# Designing a nanobody against glutathione S-transferase

The target, glutathione S-transferase: MTLQHIALESDWQAAQATGTYPISTRGRLIAEEGFMHCSGSPEQRGGVVSRFYADVTEPLLVLTLDEQALAAHGLDVRYEPAVLGGDELFPHVYGGDLPVGCVSQVDPLER

The starting nanobody binder, numbered sequentially along its chain: DVQLVESGGGLVQPGGSLRLSCAASGRTSRITSAGWFRQAPGKEREFIGAIYWIPGRPYYALSEKGRFTISRDNSKNTLYLQMNSLRPEDTAVYYCAALAPRPDGGGLVEYWGQGTLVTVSS

Modelled complex:
């Protein structure tokens, strides 16, 4: 199981300076949402890109998360619906802003 | 923390059209998606469709046959459901709903309007 998050490159760069990443999804803070939106498969990630990031021209990254590191920082992964009327379950990370040490791999988003 | 009020329901002839409105107030900037459900007498509540708040794109239940269109006012927090070619089986209470974070930060919850009745009858 691969746990991944779509990030603006600028947001990830800022997070490396502060030590924590505060973005749940485009235009939304983790503090406001109560969790960070993630994808559990390449298919889910592709769907998120097409539905929520189609108009974004800024560079995007795929952040791969380390589930052991999440647990060590007290962060919890729950699979839940992400949109009204939807049955598809998406992984959401609860427990606060994401420590950058929980990111095990950073790749450019190919699209 | 989000309040939804539907309007526009009423009696309409078969083949007619009706536009429902849903006025959203409160912390509407935090809505993830919002849309429409209906419940006919004696039936389960049925999803019709919704709109992603960002970027404002509609999506519909797989069962939707193209008679209904969901839109959002660009400058206001109002959703619309345009219903065309109405049939007696479209008679139901129509509900507006929104998915948004709880005020206390405990994740997403559904906020619901009171419903507006649509009756399609001769």
């Amino acid at each position: 199981m691969t746990l991944q998050h779509i990030a603006l490159e600028s947001d990830w760069q800022a997070a490396q300076a502060t030590g924590t990443y505060p973005i749940s999804t485009r235009g939304r803070l983790i503090a406001e949402e109560g969790f960070m939106h993630c994808s559990g498969s390449p298919e889910q990630r592709g769907g998120v890109v097409s539905r929520f990031y189609a108009d974004v021209t800024e560079p995007l990254l795929v952040l791969t998360l380390d589930e052991q590191a999440l647990a060590a920082h007290g962060l919890d992964v729950r699979y839940e619906p992400a949109v009204l009327g939807g049955d598809e379950l998406f992984p959401h990370v609860y427990g606060g802003d994401l420590p950058v040490g929980c990111v095990s791999q950073v790749d450019p988003l190919e699209r | 923390d989000v309040q939804l009020v539907e309007s526009g329901g009423g009696l309409v002839q078969p083949g007619g059209s009706l536009r429902l409105s849903c006025a959203a107030s409160g912390r509407t900037s935090r809505i993830t998606s919002a849309g429409w459900f209906r419940q006919a007498p004696g039936k389960e509540r049925e999803f019709i469709g919704a709109i992603y708040w960002i970027p404002g794109r509609p999506y519909y239940a797989l069962s939707e046959k193209g008679r209904f269109t969901i839109s959002r006012d660009n400058s206001k927090n109002t959703l619309y459901l345009q219903m065309n070619s109405l049939r007696p089986e479209d008679t139901a209470v129509y509900y507006c709903a929104a998915l948004a974070p709880r005020p206390d930060g405990g994740g997403l919850v559904e906020y619901w309007g009171q419903g507006t009745l649509v009756t399609v009858s001769s």

However plausible they seem, all structures and binding effects here are computed predictions, not measurements.

## P55→N

Problem: Binder P55, in CDR2, only grazes R51 on a target helix. Is the P55→N design predicted to be a stronger binder?

Solution: Yes, stronger in the model, and it becomes the baseline. N55 hydrogen-bonds to the backbone of target R51, which proline cannot do, and this probably helps. Binder T32 also gains a hydrogen bond to target R28, and binder I54 settles against target F52.

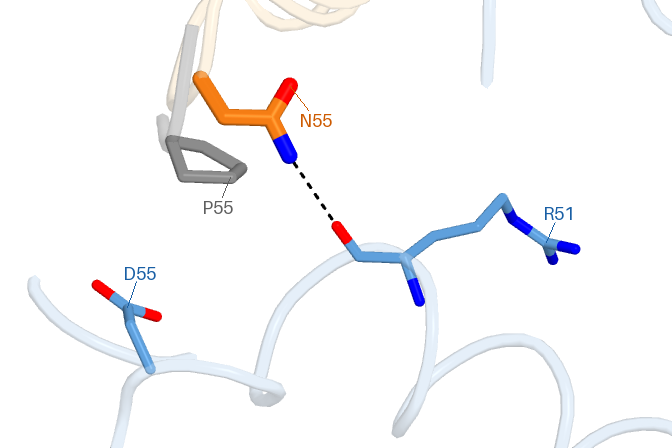
P55→N near target R51 and D55, with the old side chain gray, the new one orange and target residues blue. Dashes in these pictures mark polar contacts in a single prediction; the text goes by what most predictions agree on, which may be fewer bonds.

## Y59→L

Problem: Binder Y59, in CDR2, rests against target V83 and hydrogen-bonds to the backbone of L84 in the same loop. How would you characterise the effect of Y59→L?

Solution: Unfavourable: predicted binding suffers, so the baseline stays. Leucine still meets target V83 but has no hydroxyl for the hydrogen bond, a likely cost. Binder T32 also loses its bond to target R28.

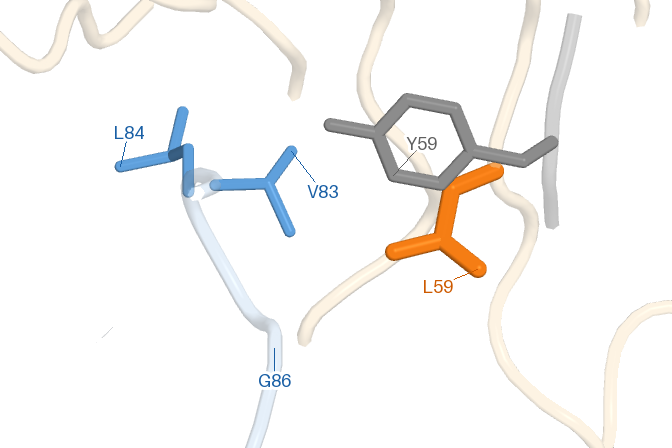
Y59→L beside target V83, L84 and G86.

## Y59→L/G105→K/G107→Y

Problem: Binder Y59 contacts target V83 and L84. In CDR3, G105 skims target A31 through G34, while G107 skims target E33, G34, F35 and Y94. Does Y59→L/G105→K/G107→Y raise binding?

Solution: It doesn't; it lowers predicted binding, and the baseline stands. The binder docks differently, with L59 against target G34 and neither K105 nor Y107 making a lasting contact. Bulk in place of the glycines may disturb CDR3, though their separate effects are unknown here.

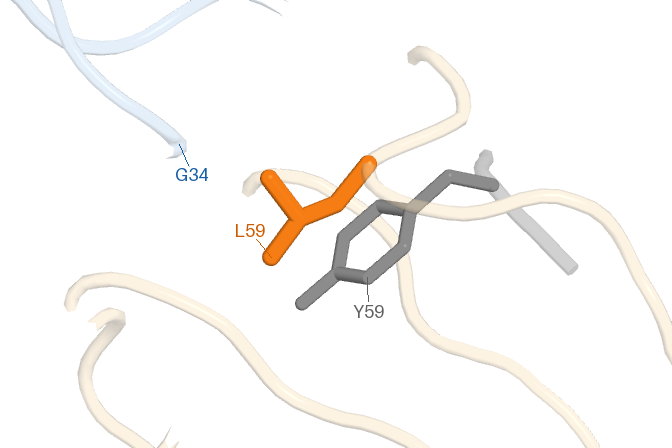
Y59→L near target G34, with the old binder laid onto the new pose.

## G107→L

Problem: Binder G107 lies lightly against target E33, G34, F35 and Y94. How does the G107→L design fare compared with the baseline?

Solution: It is predicted to fare far worse and is dropped. No reliable docking emerges, so new contacts cannot be read. CDR3 may need glycine's small size or backbone freedom here.

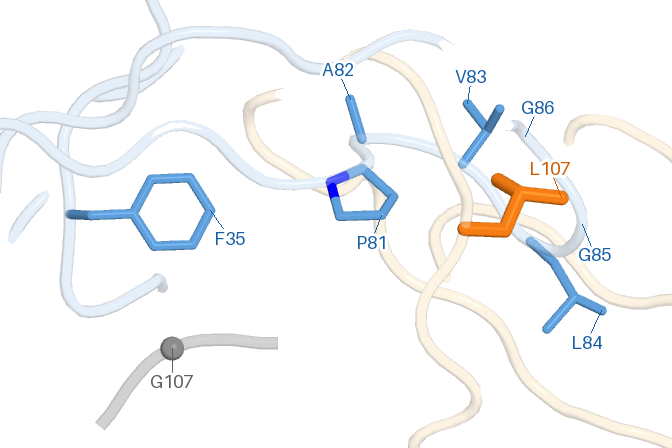
G107→L laid onto the earlier pose, with target F35 and P81 through G86.

## Y59→L/P101→A/E110→T

Problem: Binder Y59 contacts target V83 and L84. In CDR3, P101 leans on target E33, and E110 on target L84. In which direction does Y59→L/P101→A/E110→T push binding?

Solution: Upward, by prediction, and all three swaps join N55 in the baseline. The binder shifts: A101 meets target F35, L59 keeps target V83, and T110 only brushes target L84. Binder T32 trades its bond to target R28 for contact with target E33 and F35. Since Y59→L alone hurts, the CDR3 swaps probably compensate, perhaps by letting the loop reseat, but neither is tested alone here.

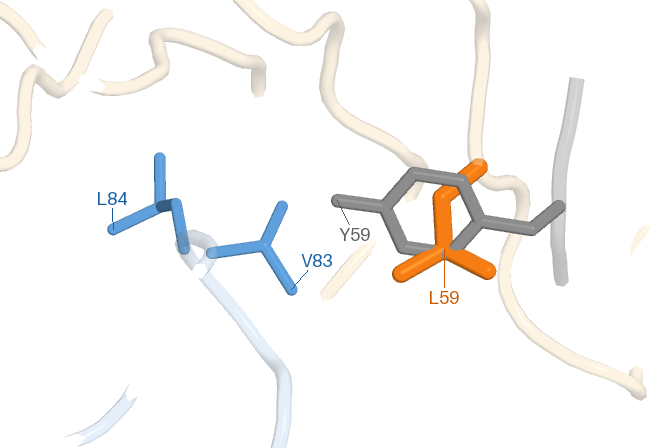
Y59→L beside target V83 and L84.

## L99→D/A101→Y

Problem: In the binder's CDR3, L99 nestles against target P81, V83 and L84, and A101 against target F35. What affinity change is expected for L99→D/A101→Y?

Solution: A large predicted decrease, so the baseline is kept. The binder cannot be placed with confidence. Burying a charge among nonpolar residues could be costly, and tyrosine could crowd target F35; either or both may be responsible.

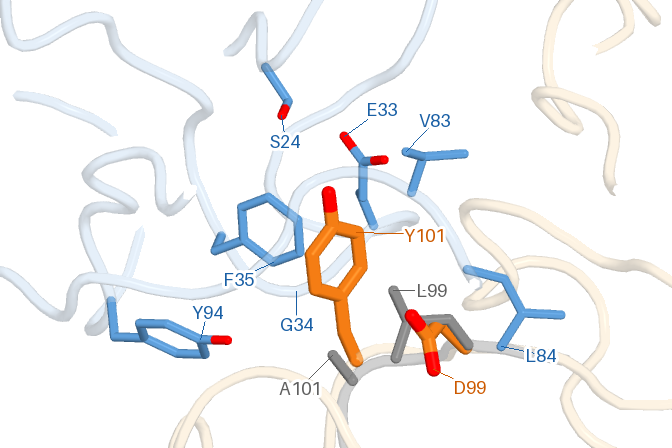
L99→D/A101→Y laid onto the earlier pose, with target residues including E33, F35, V83 and L84.

## G56→N

Problem: Binder G56, in CDR2, makes no lasting contact with the target. Is the G56→N design a stronger binder?

Solution: Yes, it is predicted to be stronger, and N56 enters the baseline. N56 has no regular target partner either. Elsewhere, binder T32 exchanges packing against target E33 and F35 for a hydrogen bond to E33, while binder Y52 loses one to target R51. These contacts do not clearly explain the gain.

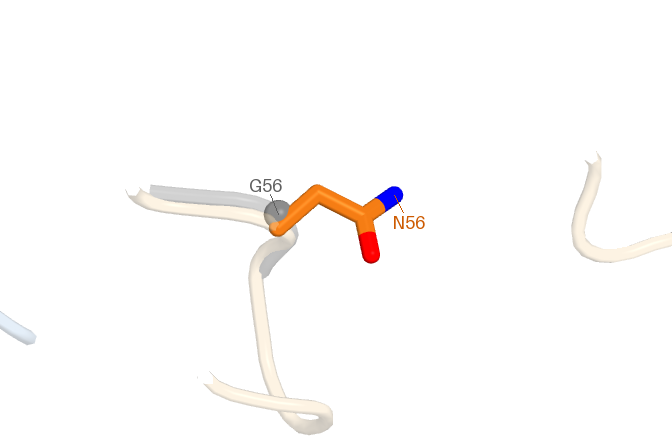
G56→N, with no target residue close enough to draw.

## T32→S/S33→N/Y52→F

Problem: In the binder's CDR1, T32 hydrogen-bonds to target E33, while S33 touches target V83 and bonds to the L84 backbone. Binder Y52, in CDR2, lies against target R51, F52 and V83. How would you characterise the effect of T32→S/S33→N/Y52→F?

Solution: Very unfavourable: modelled binding suffers greatly, and the swaps are discarded. Binder S32 loses the bond to target E33, though N33 bonds to the backbone of target A82 and L84, and the new phenylalanine keeps tyrosine's partners. A poorer CDR1 fit is possible, but no single swap can be blamed.

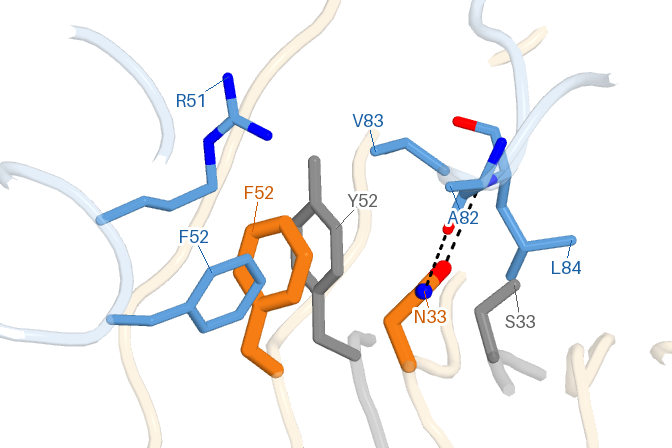
Y52→F and S33→N with target R51, F52, A82, V83 and L84.

## P58→T

Problem: Binder P58, in CDR2, has no consistent partner on the target. Does P58→T raise binding?

Solution: It doesn't; predicted binding is about flat, and the baseline keeps proline. T58 finds no partner either, which probably explains why the swap matters so little.

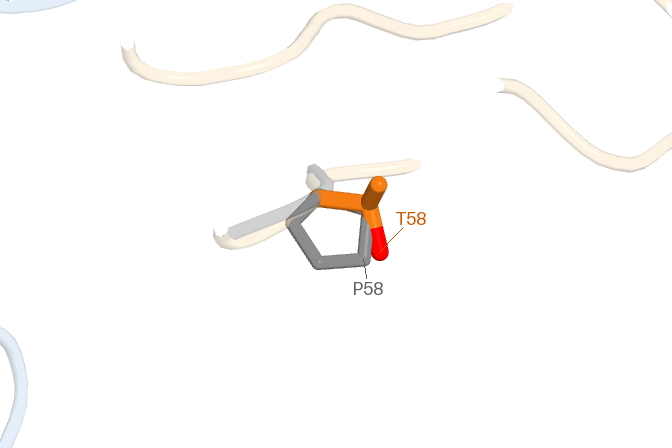
P58→T, with no target residue near enough to show.

## R30→Y

Problem: Binder R30, in CDR1, makes only glancing contact with target R28, E32, E33 and G34. How does the R30→Y design fare against the baseline?

Solution: It fares far worse in the prediction and is set aside. Y30 bonds to the backbone of target A31 and lies against target E32 and E33. However, binder T32, G106 and L108 lose hydrogen bonds to target E33, R78 and Y94, respectively. Accommodating the ring seems to cost more elsewhere than it gains locally.

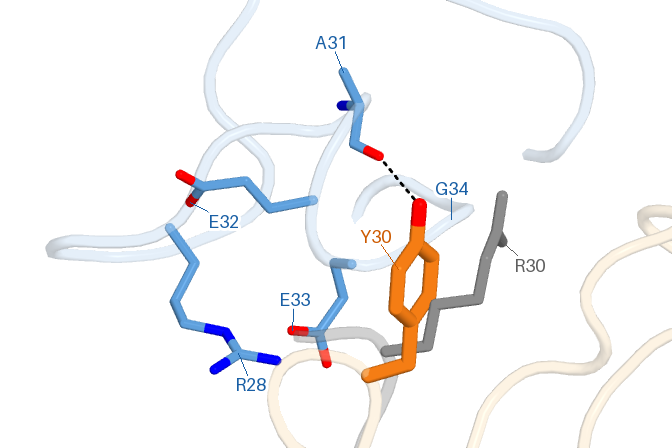
R30→Y with target R28 and A31 through G34.

## S33→D/A34→L

Problem: Binder S33 touches target V83 and bonds to the L84 backbone, while its CDR1 neighbour A34 just reaches target L84. In which direction does S33→D/A34→L push binding?

Solution: Sharply downward in the model, leaving the baseline unchanged. D33 keeps the backbone bond and presses against target L84, which L34 still only grazes. Binder T32, I54 and N55 lose contacts with target E33, R28 and F52, respectively. Charge beside a nonpolar loop, extra bulk, or both may be at fault.

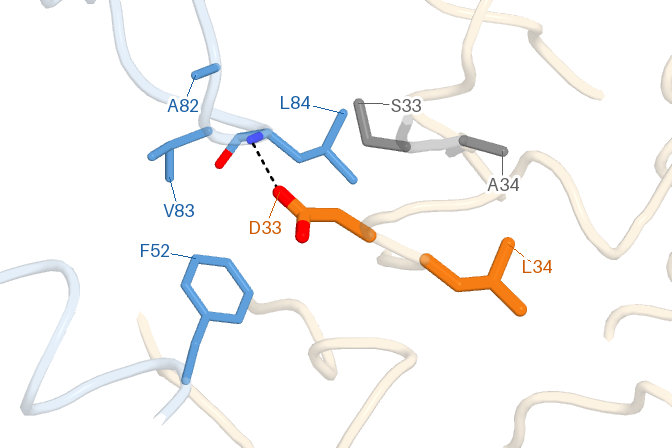
S33→D/A34→L with target F52, A82, V83 and L84.

## G35→W

Problem: Binder G35, at the end of CDR1, is in faint contact with target L84. What affinity change is expected for G35→W?

Solution: A large computed decrease, so glycine stays. No dependable bound arrangement is found. Tryptophan plausibly fills the space that target L84 needs.

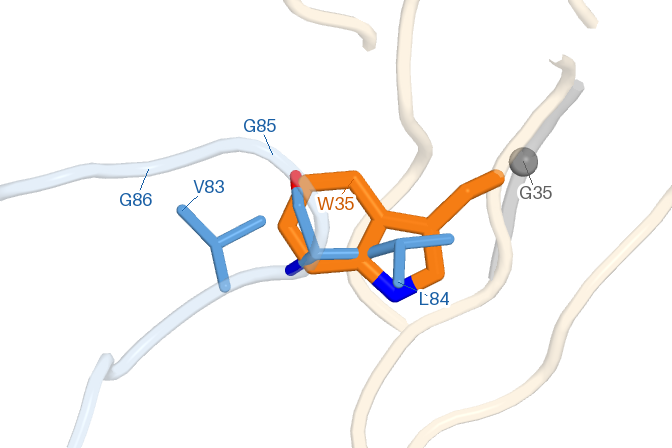
G35→W laid onto the earlier pose, with target V83 through G86.

## S33→A

Problem: Binder S33 sits against target V83 and hydrogen-bonds to the target's L84 backbone. Is the S33→A design a stronger binder?

Solution: No, it is predicted to be far weaker and is not kept. A33 loses the bond and scarcely reaches target L84. The binder shifts, and its framework F47 also loses L84. This lone swap suggests that serine's hydroxyl helps hold the target loop in place.

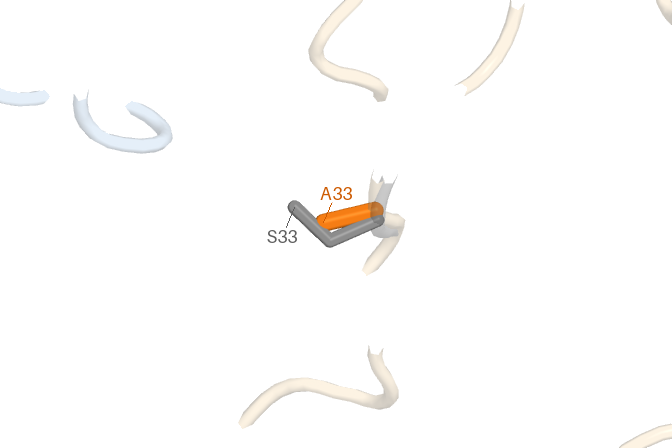
S33→A, with the old binder laid onto the new pose and no target residue close enough to draw.

## G107→Y

Problem: In the current baseline, binder G107 skims R78, E80 and Y94 on the target's strands. How would you characterise the effect of G107→Y?

Solution: Strongly unfavourable: predicted binding suffers badly, and the baseline holds. As with leucine here, no trustworthy docking results, supporting the idea that this part of CDR3 accommodates bulk poorly.

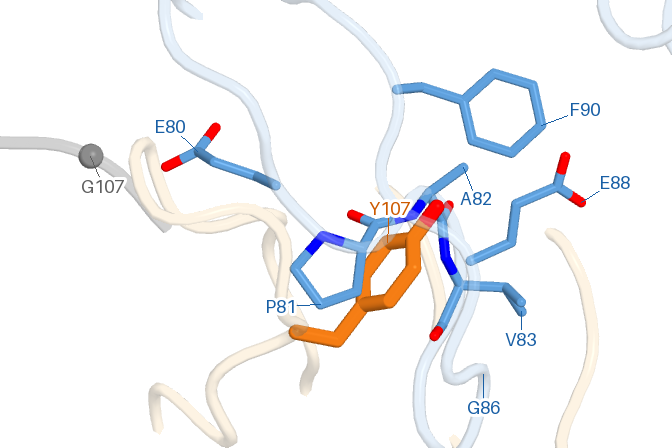
G107→Y laid onto the earlier pose, with target residues including E80, P81, E88 and F90.

## Y52→L/A97→V

Problem: Binder Y52 spans target R51, F52 and V83, and binder A97, in CDR3, sits against target L84. Does Y52→L/A97→V raise binding?

Solution: It doesn't; it greatly lowers predicted binding, so neither swap is kept. L52 retains target R51 and F52 but loses V83, and V97 hardly meets target L84. The binder shifts, and its S33 loses hold of target V83 and L84. The missing ring or the bulkier valine may unseat that loop.

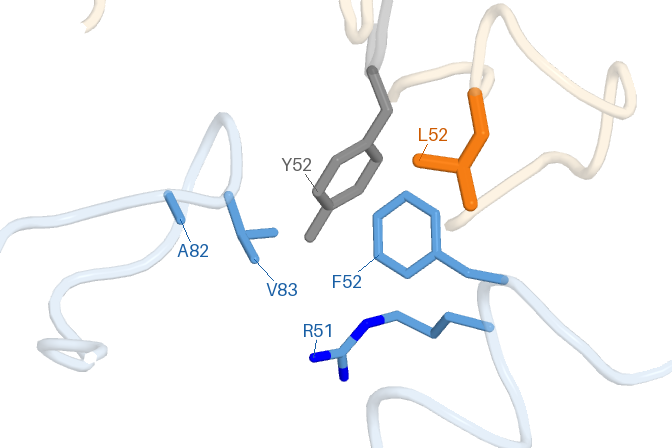
Y52→L with target R51, F52, A82 and V83.

## N55→P/A101→P

Problem: Binder N55 bonds to the backbone of target R51 and touches target F52, while binder A101 meets target F35. How does N55→P/A101→P, restoring both starting prolines, fare against the baseline?

Solution: It is predicted to fare far worse, and the baseline remains. P101 still meets target F35, but P55 has no lasting contact. Binder I31 and T32 lose hydrogen bonds to target R28 and E33. Given the earlier gain from P55→N alone, losing asparagine probably contributes.

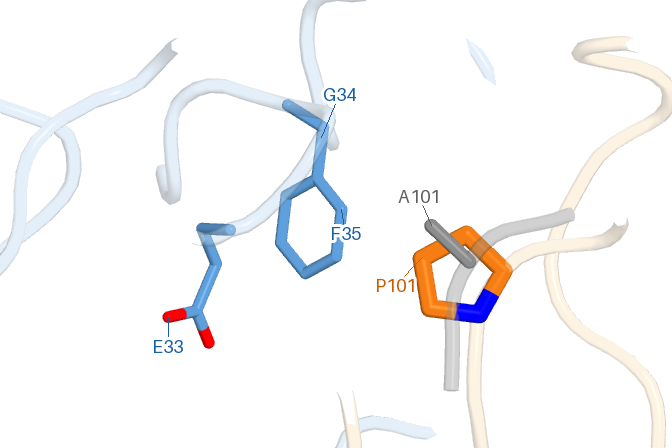
A101→P with target E33, G34 and F35.

## A34→P/G106→D

Problem: Binder A34 brushes target L84, and binder G106, in CDR3, hydrogen-bonds through its backbone to target R78. In which direction does A34→P/G106→D push binding?

Solution: Upward in the model, making this the baseline. D106 forms a salt bridge with target R78, although binder G105 loses its backbone bond there. P34 still only brushes target L84, while binder S33, Y52 and I54 gain packing with target L84, A82 and T25, respectively. Charge pairing and a stiffer CDR1 could both help; their shares are unknown.

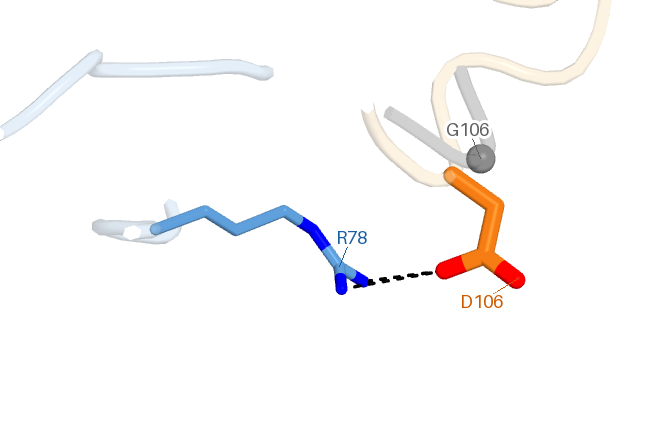
G106→D beside target R78.

## A34→P/P55→N/G56→N/Y59→L/P101→A/G106→D/E110→T

The best design overall carries these swaps and is predicted to bind far better than the starting nanobody.

Its sequence: DVQLVESGGGLVQPGGSLRLSCAASGRTSRITSPGWFRQAPGKEREFIGAIYWINNRPLYALSEKGRFTISRDNSKNTLYLQMNSLRPEDTAVYYCAALAARPDGDGLVTYWGQGTLVTVSS

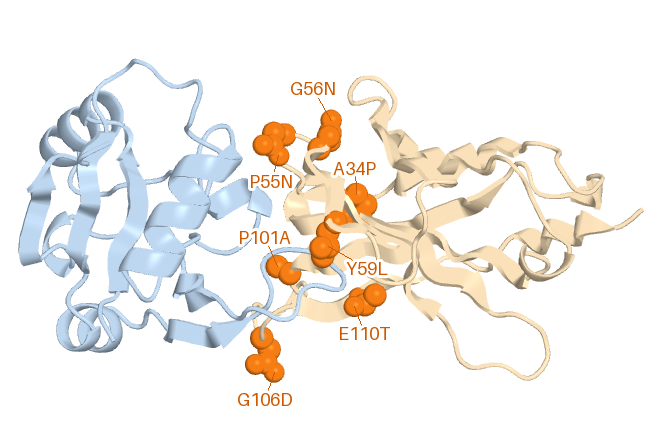
The whole final complex, with the target pale blue, the binder pale orange and side chains that differ from the start as orange spheres.

## What this target wants from a binder

The predictions favour a nonpolar cradle for the target loop around V83 and L84, built from binder F37, F47, A50, Y52, L59 and L99. Within it they favour a small hydrogen-bonding side chain, binder S33, to hold the target's L84 backbone. Tyrosine appears preferable at binder position 52, though it is only ever replaced alongside other swaps.

Around the cradle, the favoured polar links run from binder N55 to the target R51 backbone, binder T32 to target E33, acidic binder D106 to target R78, and the backbone of binder S29 and I31 to target R28. Nonpolar binder A101 and L108 cover target F35, and binder I54 meets target T25, R26 and F52. Binder N56 is favoured without any steady contact of its own.

The predictions argue against bulk at binder G35 and G107, tyrosine at binder position 30, and removing the hydroxyl of binder S33. Less directly, combined swaps warn against aspartate at binder positions 33 and 99, beside the target's nonpolar loop.